# A minibinder against a bacterial RES domain-containing protein

The target was a RES domain-containing protein from bacteria.

Target sequence: MILFRHGDRRYPFFWEQPAQPIGRWHGTDEGPVQYLADTSHGAWAEYLRHEEIVDEVDLAGVERAFWAIEVDVDDLKPAALPYAVMTGDQDTYEQCRSEARHLRDDGSPGFTAPSAALVNDGATGHRVDGGIHDGPPRDGVNYILFGRWPEAVGWTVVDRGRPPVRLLPRVRHFST

Starting binder sequence: MLKEVKAKIRAIDLDTGETRDYPFSYEAPEDISEQEAKIISVEVSEEKVGLPKSVRLIGVSVEL

All structures and binding outcomes here were predicted by computer, and none was measured in an experiment.

## The binder's helix

I40T was predicted to disfavor complex formation. In the starting design, which was the first template, the binder's I40 packed against target H126 and I132. The smaller, more polar threonine only grazed H126. Binder I39 and E43 gained some packing, but E43 lost its hydrogen bond to H126, binder V44 left target V128, and binder E27 lost its backbone bond to I132. Isoleucine's nonpolar bulk probably helped seat this whole side of the interface.

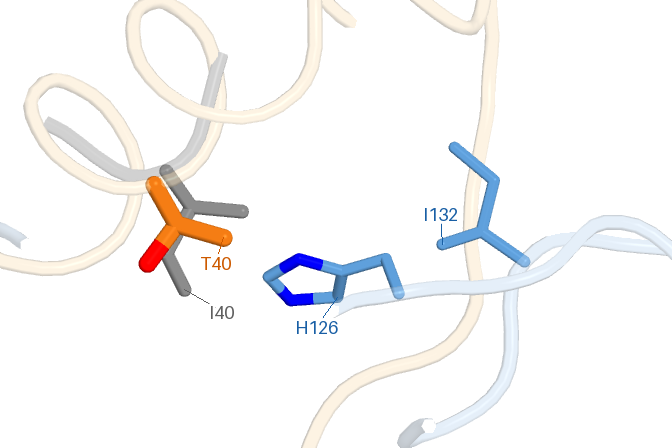
I40T beside target H126 and I132, with the old side chain in gray, the new one in orange and target residues in blue. Only one of the repeated predictions is pictured each time, with dashes for its possible hydrogen bonds; the description keeps to bonds found in a majority of the models.

V42A+V44I came out as a large predicted setback. Binder V42 had rested on a hydrophobic patch of target F4, W155 and V157, and binder V44 on target H126 and V128. The variant could not be placed reliably, so its contacts were unknown. One mutation removed bulk and the other added it, and this variant alone could not apportion the blame.

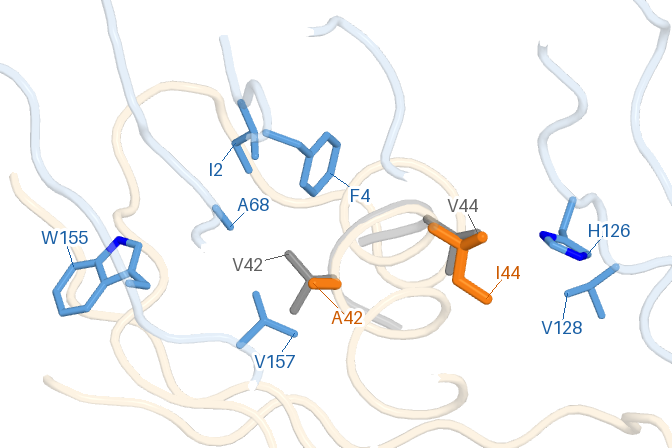
V42A+V44I with target F4, H126, V128, W155 and V157.

Carrying Q35H, the binder was expected to bind far less well than the template. Its glutamine had lain against target V158 and G161 and hydrogen-bonded to the backbone of R162. Histidine gave no dependable model of the complex. A rigid ring may have been unable to reproduce the reach and bonding geometry of a flexible amide.

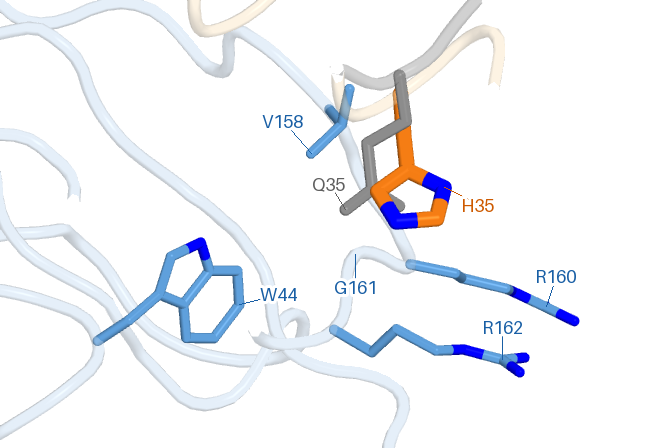
Q35H near target V158, G161 and R162.

The predicted effect of V42A alone was unfavorable for binding. Alanine lacks the two methyl groups with which valine met target F4, W155 and V157, so it plausibly left that patch underfilled, although the binder's position was again uncertain. The loss was smaller than with V42A+V44I, suggesting that V44I had done additional harm.

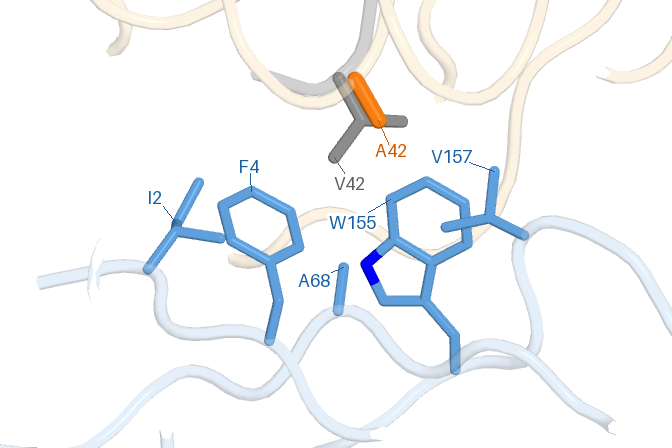
V42A facing target F4, W155 and V157.

## The second strand and the helix beside it

The outcome of E27L was a computed gain in binding. Binder E27, in the second strand, had made backbone-to-backbone hydrogen bonds with target G130 and I132. Leucine kept the bond to I132 and packed on G130 instead of bonding to it. Glycine leaves its backbone exposed, which may have suited a nonpolar neighbor better than a charged one. This variant became the template.

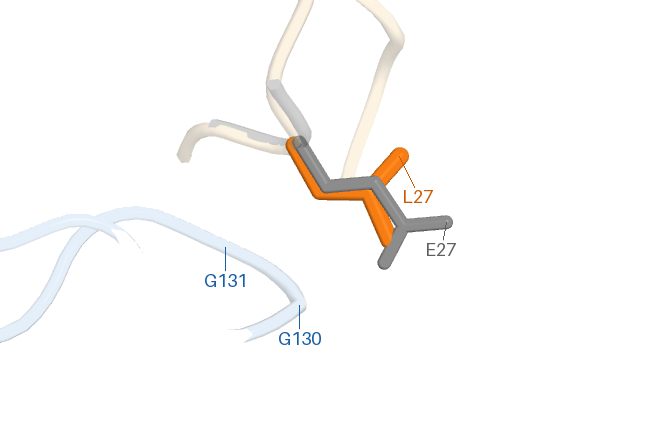
E27L next to target G130 and G131.

Q35N likely disfavored complex formation, according to the prediction. Asparagine keeps the amide but is one carbon shorter. It still packed on target V158, but lost G161 and bonded to the backbone of R160 instead of R162. Binder I39 gained packing on target W44 and V158, without making up the difference. Glutamine's length therefore seemed to matter as well as its chemistry.

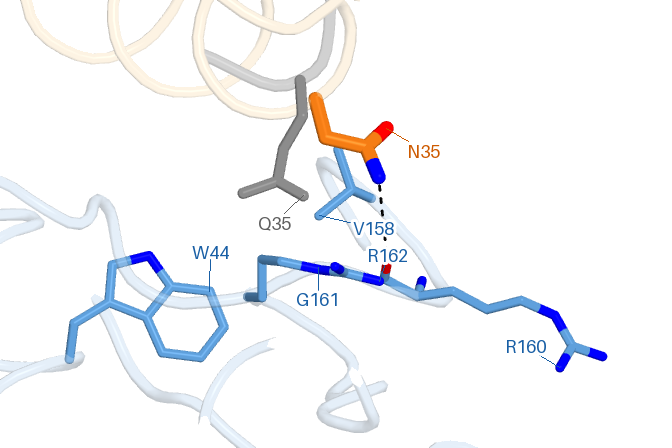
Q35N with target V158, R160, G161 and R162.

L27E+I40V amounted to a major setback in predicted binding, and no trustworthy arrangement of the complex emerged. The first mutation undid the earlier gain beside target G130. The second trimmed a carbon from the side chain that packed on target H126 and I132. Both may have contributed, but I40V was never tried alone.

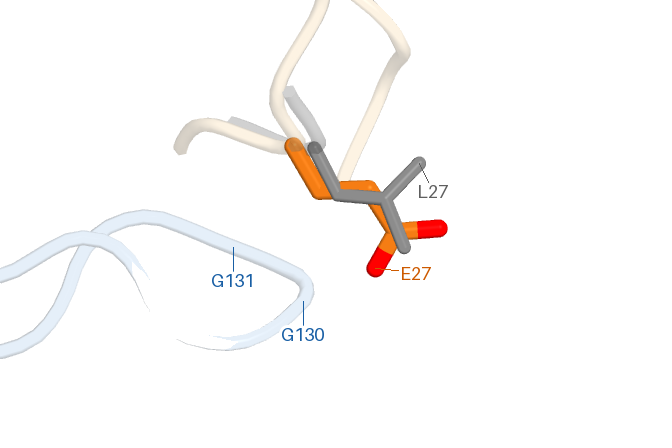
L27E next to target G130 and G131.

With K38M, the binder's modelled binding fell far below the template's. Binder K38 had packed on target V158, and methionine touched both V157 and V158. These contacts did not explain the loss: a more hydrophobic residue touching more of the target need not make a better design.

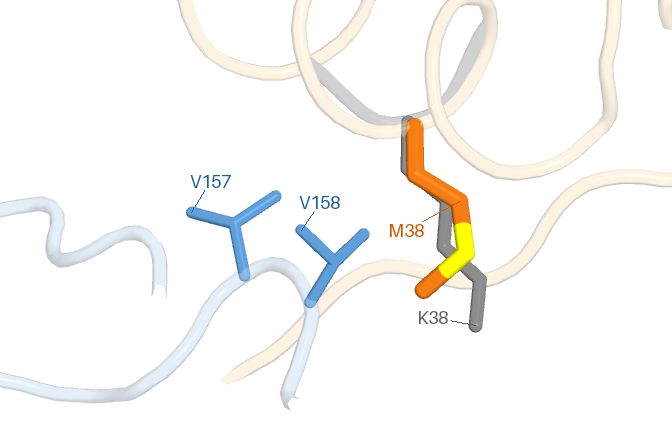
K38M beside target V157 and V158.

Q35K had a strongly unfavorable predicted effect on binding and left the binder without a well-defined position. Lysine replaced the neutral amide that had bonded to the backbone of target R162 with a longer, positively charged side chain. The nearby target R160 and R162 might have repelled it.

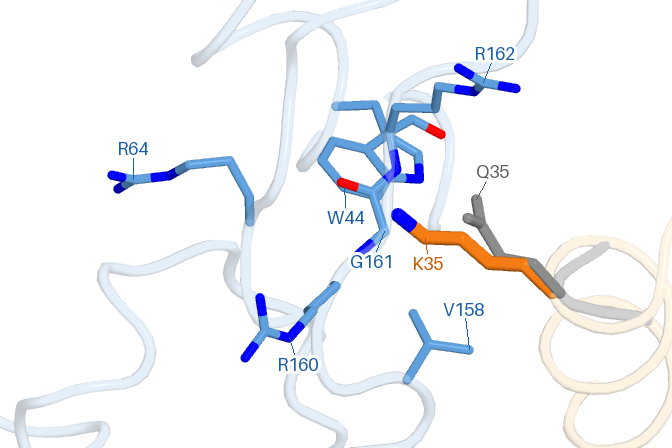
Q35K laid onto the earlier design's pose, near target V158, R160, G161 and R162.

## The helix's charged residues and the third strand

E43K+E47K resulted in a large predicted loss of binding. Binder E43 had packed on target F4 and S40 and hydrogen-bonded to S40, its backbone and H126. Binder E47 had only brushed target R127. The variant had no reliable placement. Lysine cannot accept hydrogen bonds as glutamate does, making position 43 the likelier culprit, but the two charge reversals were not separated.

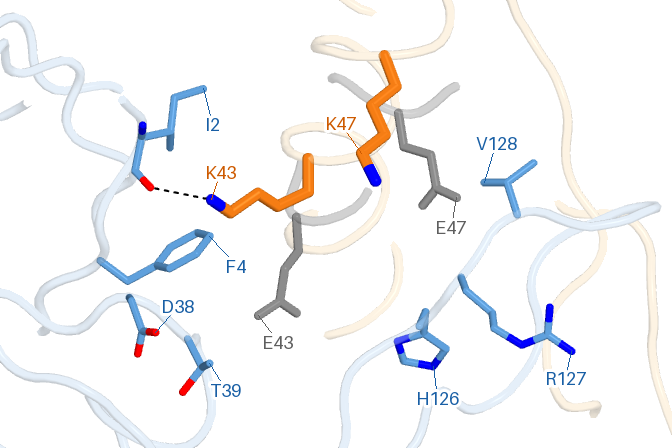
E43K+E47K with target F4, T39, H126 and R127.

E36K+L57Q was computed to disfavor complex formation strongly. Binder E36 had formed a salt bridge with target R166. Binder L57, in the third strand, had packed on target I2, E70 and W155, with its backbone hydrogen-bonded to the latter two. Neither replacement held a steady contact. The binder shifted, and its E43 and V44 lost their packing on target S40 and H126, respectively. Either breaking the charge pair or making a hydrophobic contact polar could have been responsible.

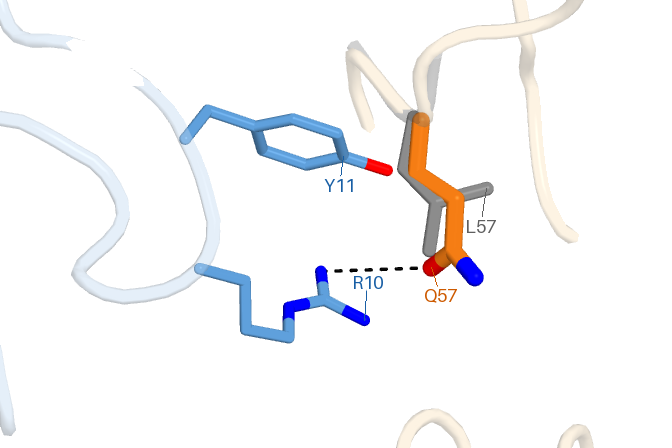
L57Q, with the old binder laid onto the new pose, near target R10 and Y11.

In sum, V60I was a severe predicted setback. Binder V60 had packed on target W155, and with isoleucine the complex could not be modelled with confidence. Since the mutation added only one carbon, the fit against the tryptophan, or within the binder itself, may have had little room to spare.

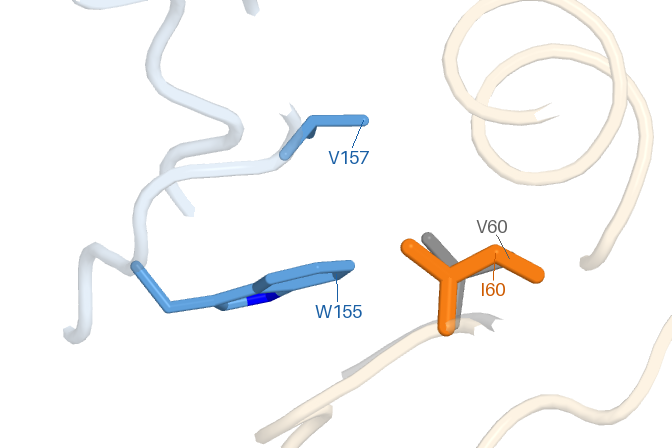
V60I beside target W155 and V157.

Carrying Q35K+K48R, the binder was greatly impaired in predicted binding relative to the template, and its placement was uncertain. The variant replaced both the glutamine bonded to target R162 and the lysine packed on target V128. Q35K had already produced a large loss alone, so little could be learned about arginine at binder position 48.

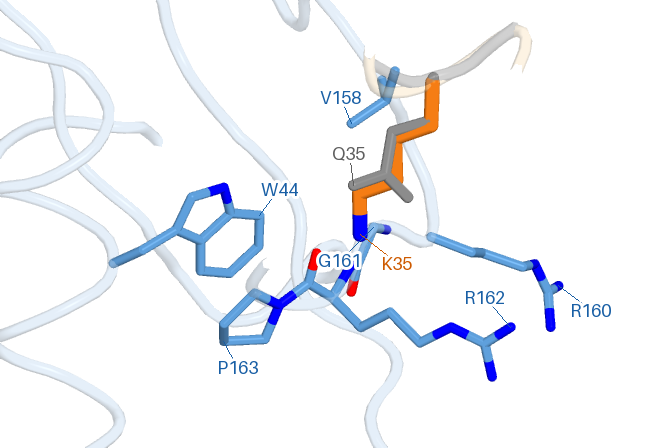
Q35K laid onto the earlier design's pose, with target V158, G161 and R162.

The modelled effect of R56A was highly unfavorable for binding. Binder R56 had packed against target E70 and V153, which alanine scarcely reached. The neighboring binder L57 also lost its backbone hydrogen bond to E70. Arginine's long side chain probably helped hold the strand in place, and its positive charge may have complemented E70, though no salt bridge was seen.

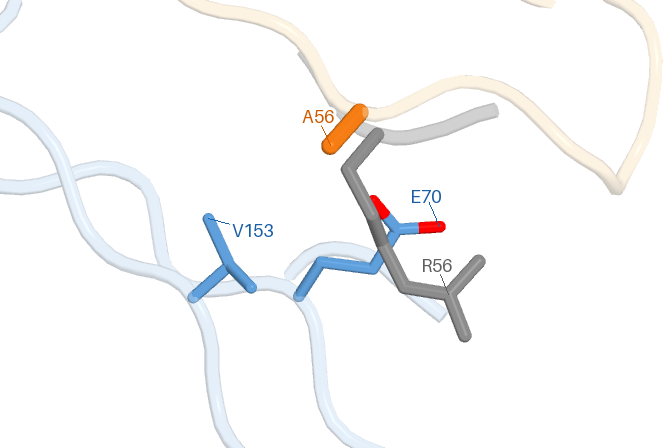
R56A facing target E70 and V153.

The outcome of K38I+L57F was a steep loss of predicted binding, with no dependable structure of the complex. Binder K38 had lain on target V158, and L57 against target I2, E70 and W155. Phenylalanine might have crowded leucine's site, but a nonpolar replacement at position 38 had already fared badly, so neither mutation could be singled out.

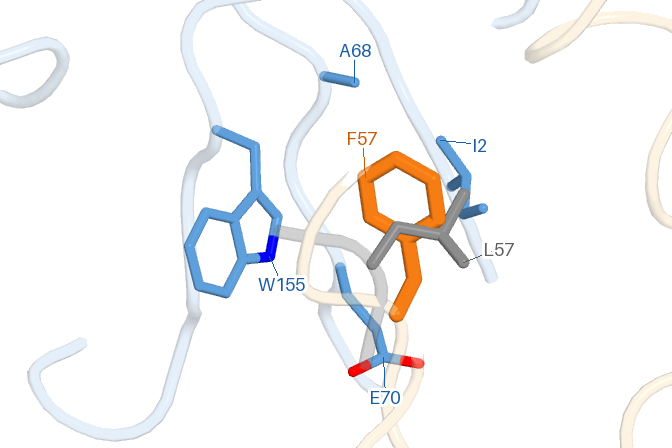
L57F with target I2, E70 and W155.

## The target's glycine-containing loops

Q35S was predicted to disfavor complex formation by a wide margin. The short serine made only glancing contact with target V158, G161 and R162, and lost glutamine's hydrogen bond. Binder I39 gained packing on target W44 and V158, while binder L57 lost its backbone bond to target E70. As with asparagine, a polar group apparently was not enough without the reach.

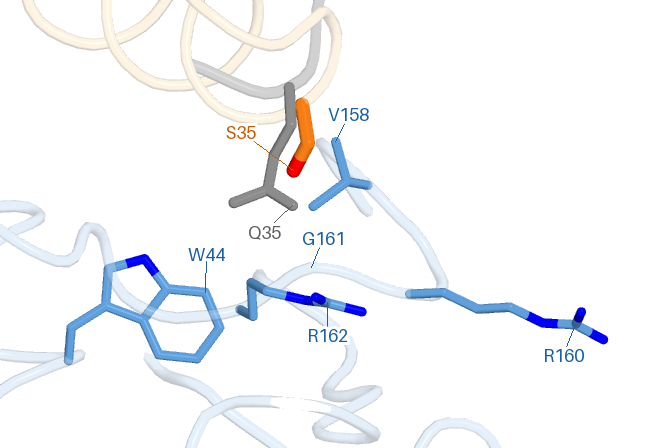
Q35S near target V158, G161 and R162.

L27A+I32L came out as a predicted improvement. Alanine at binder position 27 gave up leucine's packing on target G130 but restored the backbone bond to it, keeping the one to I132. In a binder loop, I32 had made no steady target contact, whereas L32 lightly touched target I132. Either change could have helped, and neither was tried alone. Both were carried into the new template.

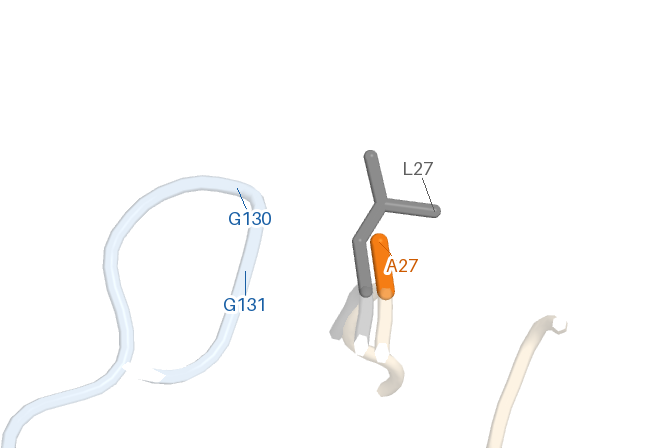
L27A next to target G130 and G131.

With K48E, the binder was expected to bind better than the template. Lysine and glutamate both packed on target V128, so the contacts did not explain the gain. The charge reversal may have improved the broader electrostatics, but that remained a guess. The mutation was kept.

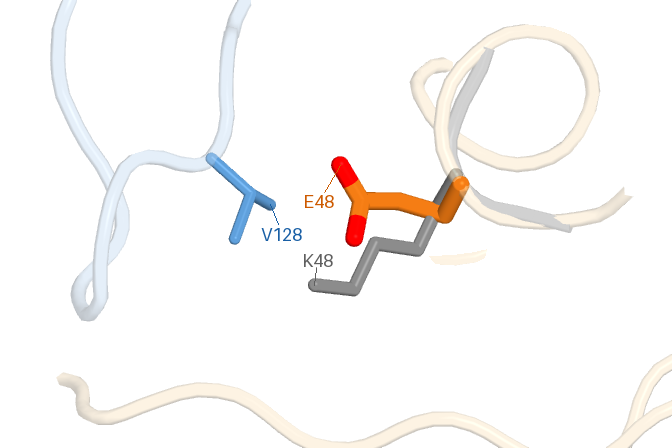
K48E beside target V128.

## The interface as a whole

The best design carried E27A+I32L+K48E relative to the start. It was predicted to bind far better than the starting design, with a confidently modelled interface.

Final binder sequence: MLKEVKAKIRAIDLDTGETRDYPFSYAAPEDLSEQEAKIISVEVSEEEVGLPKSVRLIGVSVEL

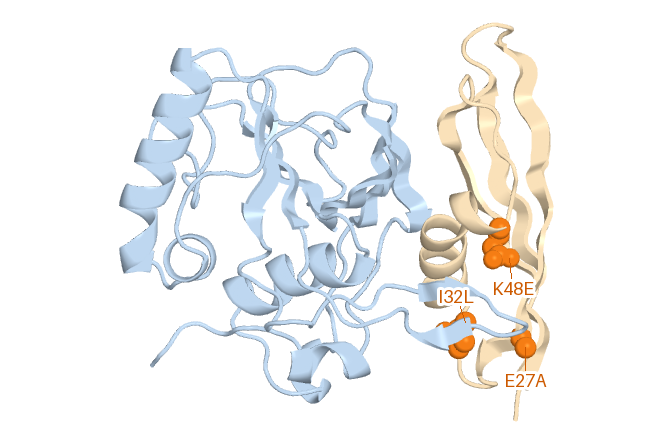
The whole final complex, with the target in pale blue, the binder in pale orange and side chains that differ from the start as orange spheres.

The predictions favored closely fitted hydrophobic side chains on the binder: I40 against target H126 and I132, V42 against F4, W155 and V157, and V60 against W155. Binder V44 and L57 belonged to the same surface, though they were only changed alongside other residues. Binder Y26 and I39 added packing but were never varied.

Among the binder's polar residues, the predictions favored glutamine at 35, reaching the target backbone at R160 and R162, and arginine at 56, against target E70 and V153. Lysine at 38 was preferred to methionine. Binder E43, bonded to target S40 and H126, and E36, paired with target R166, also looked worth keeping, on the weaker evidence of double mutations.

The predicted gains lay along target V128 to I132. They favored an uncharged residue at binder position 27 that maintained backbone pairing, best of all alanine together with L32, and glutamate at 48. The changes to avoid, by these predictions, were shrinking binder positions 40, 42 or 56, enlarging 60, reversing the charges at 36 and 43, and replacing Q35 with a shorter, ring-bearing or positively charged side chain.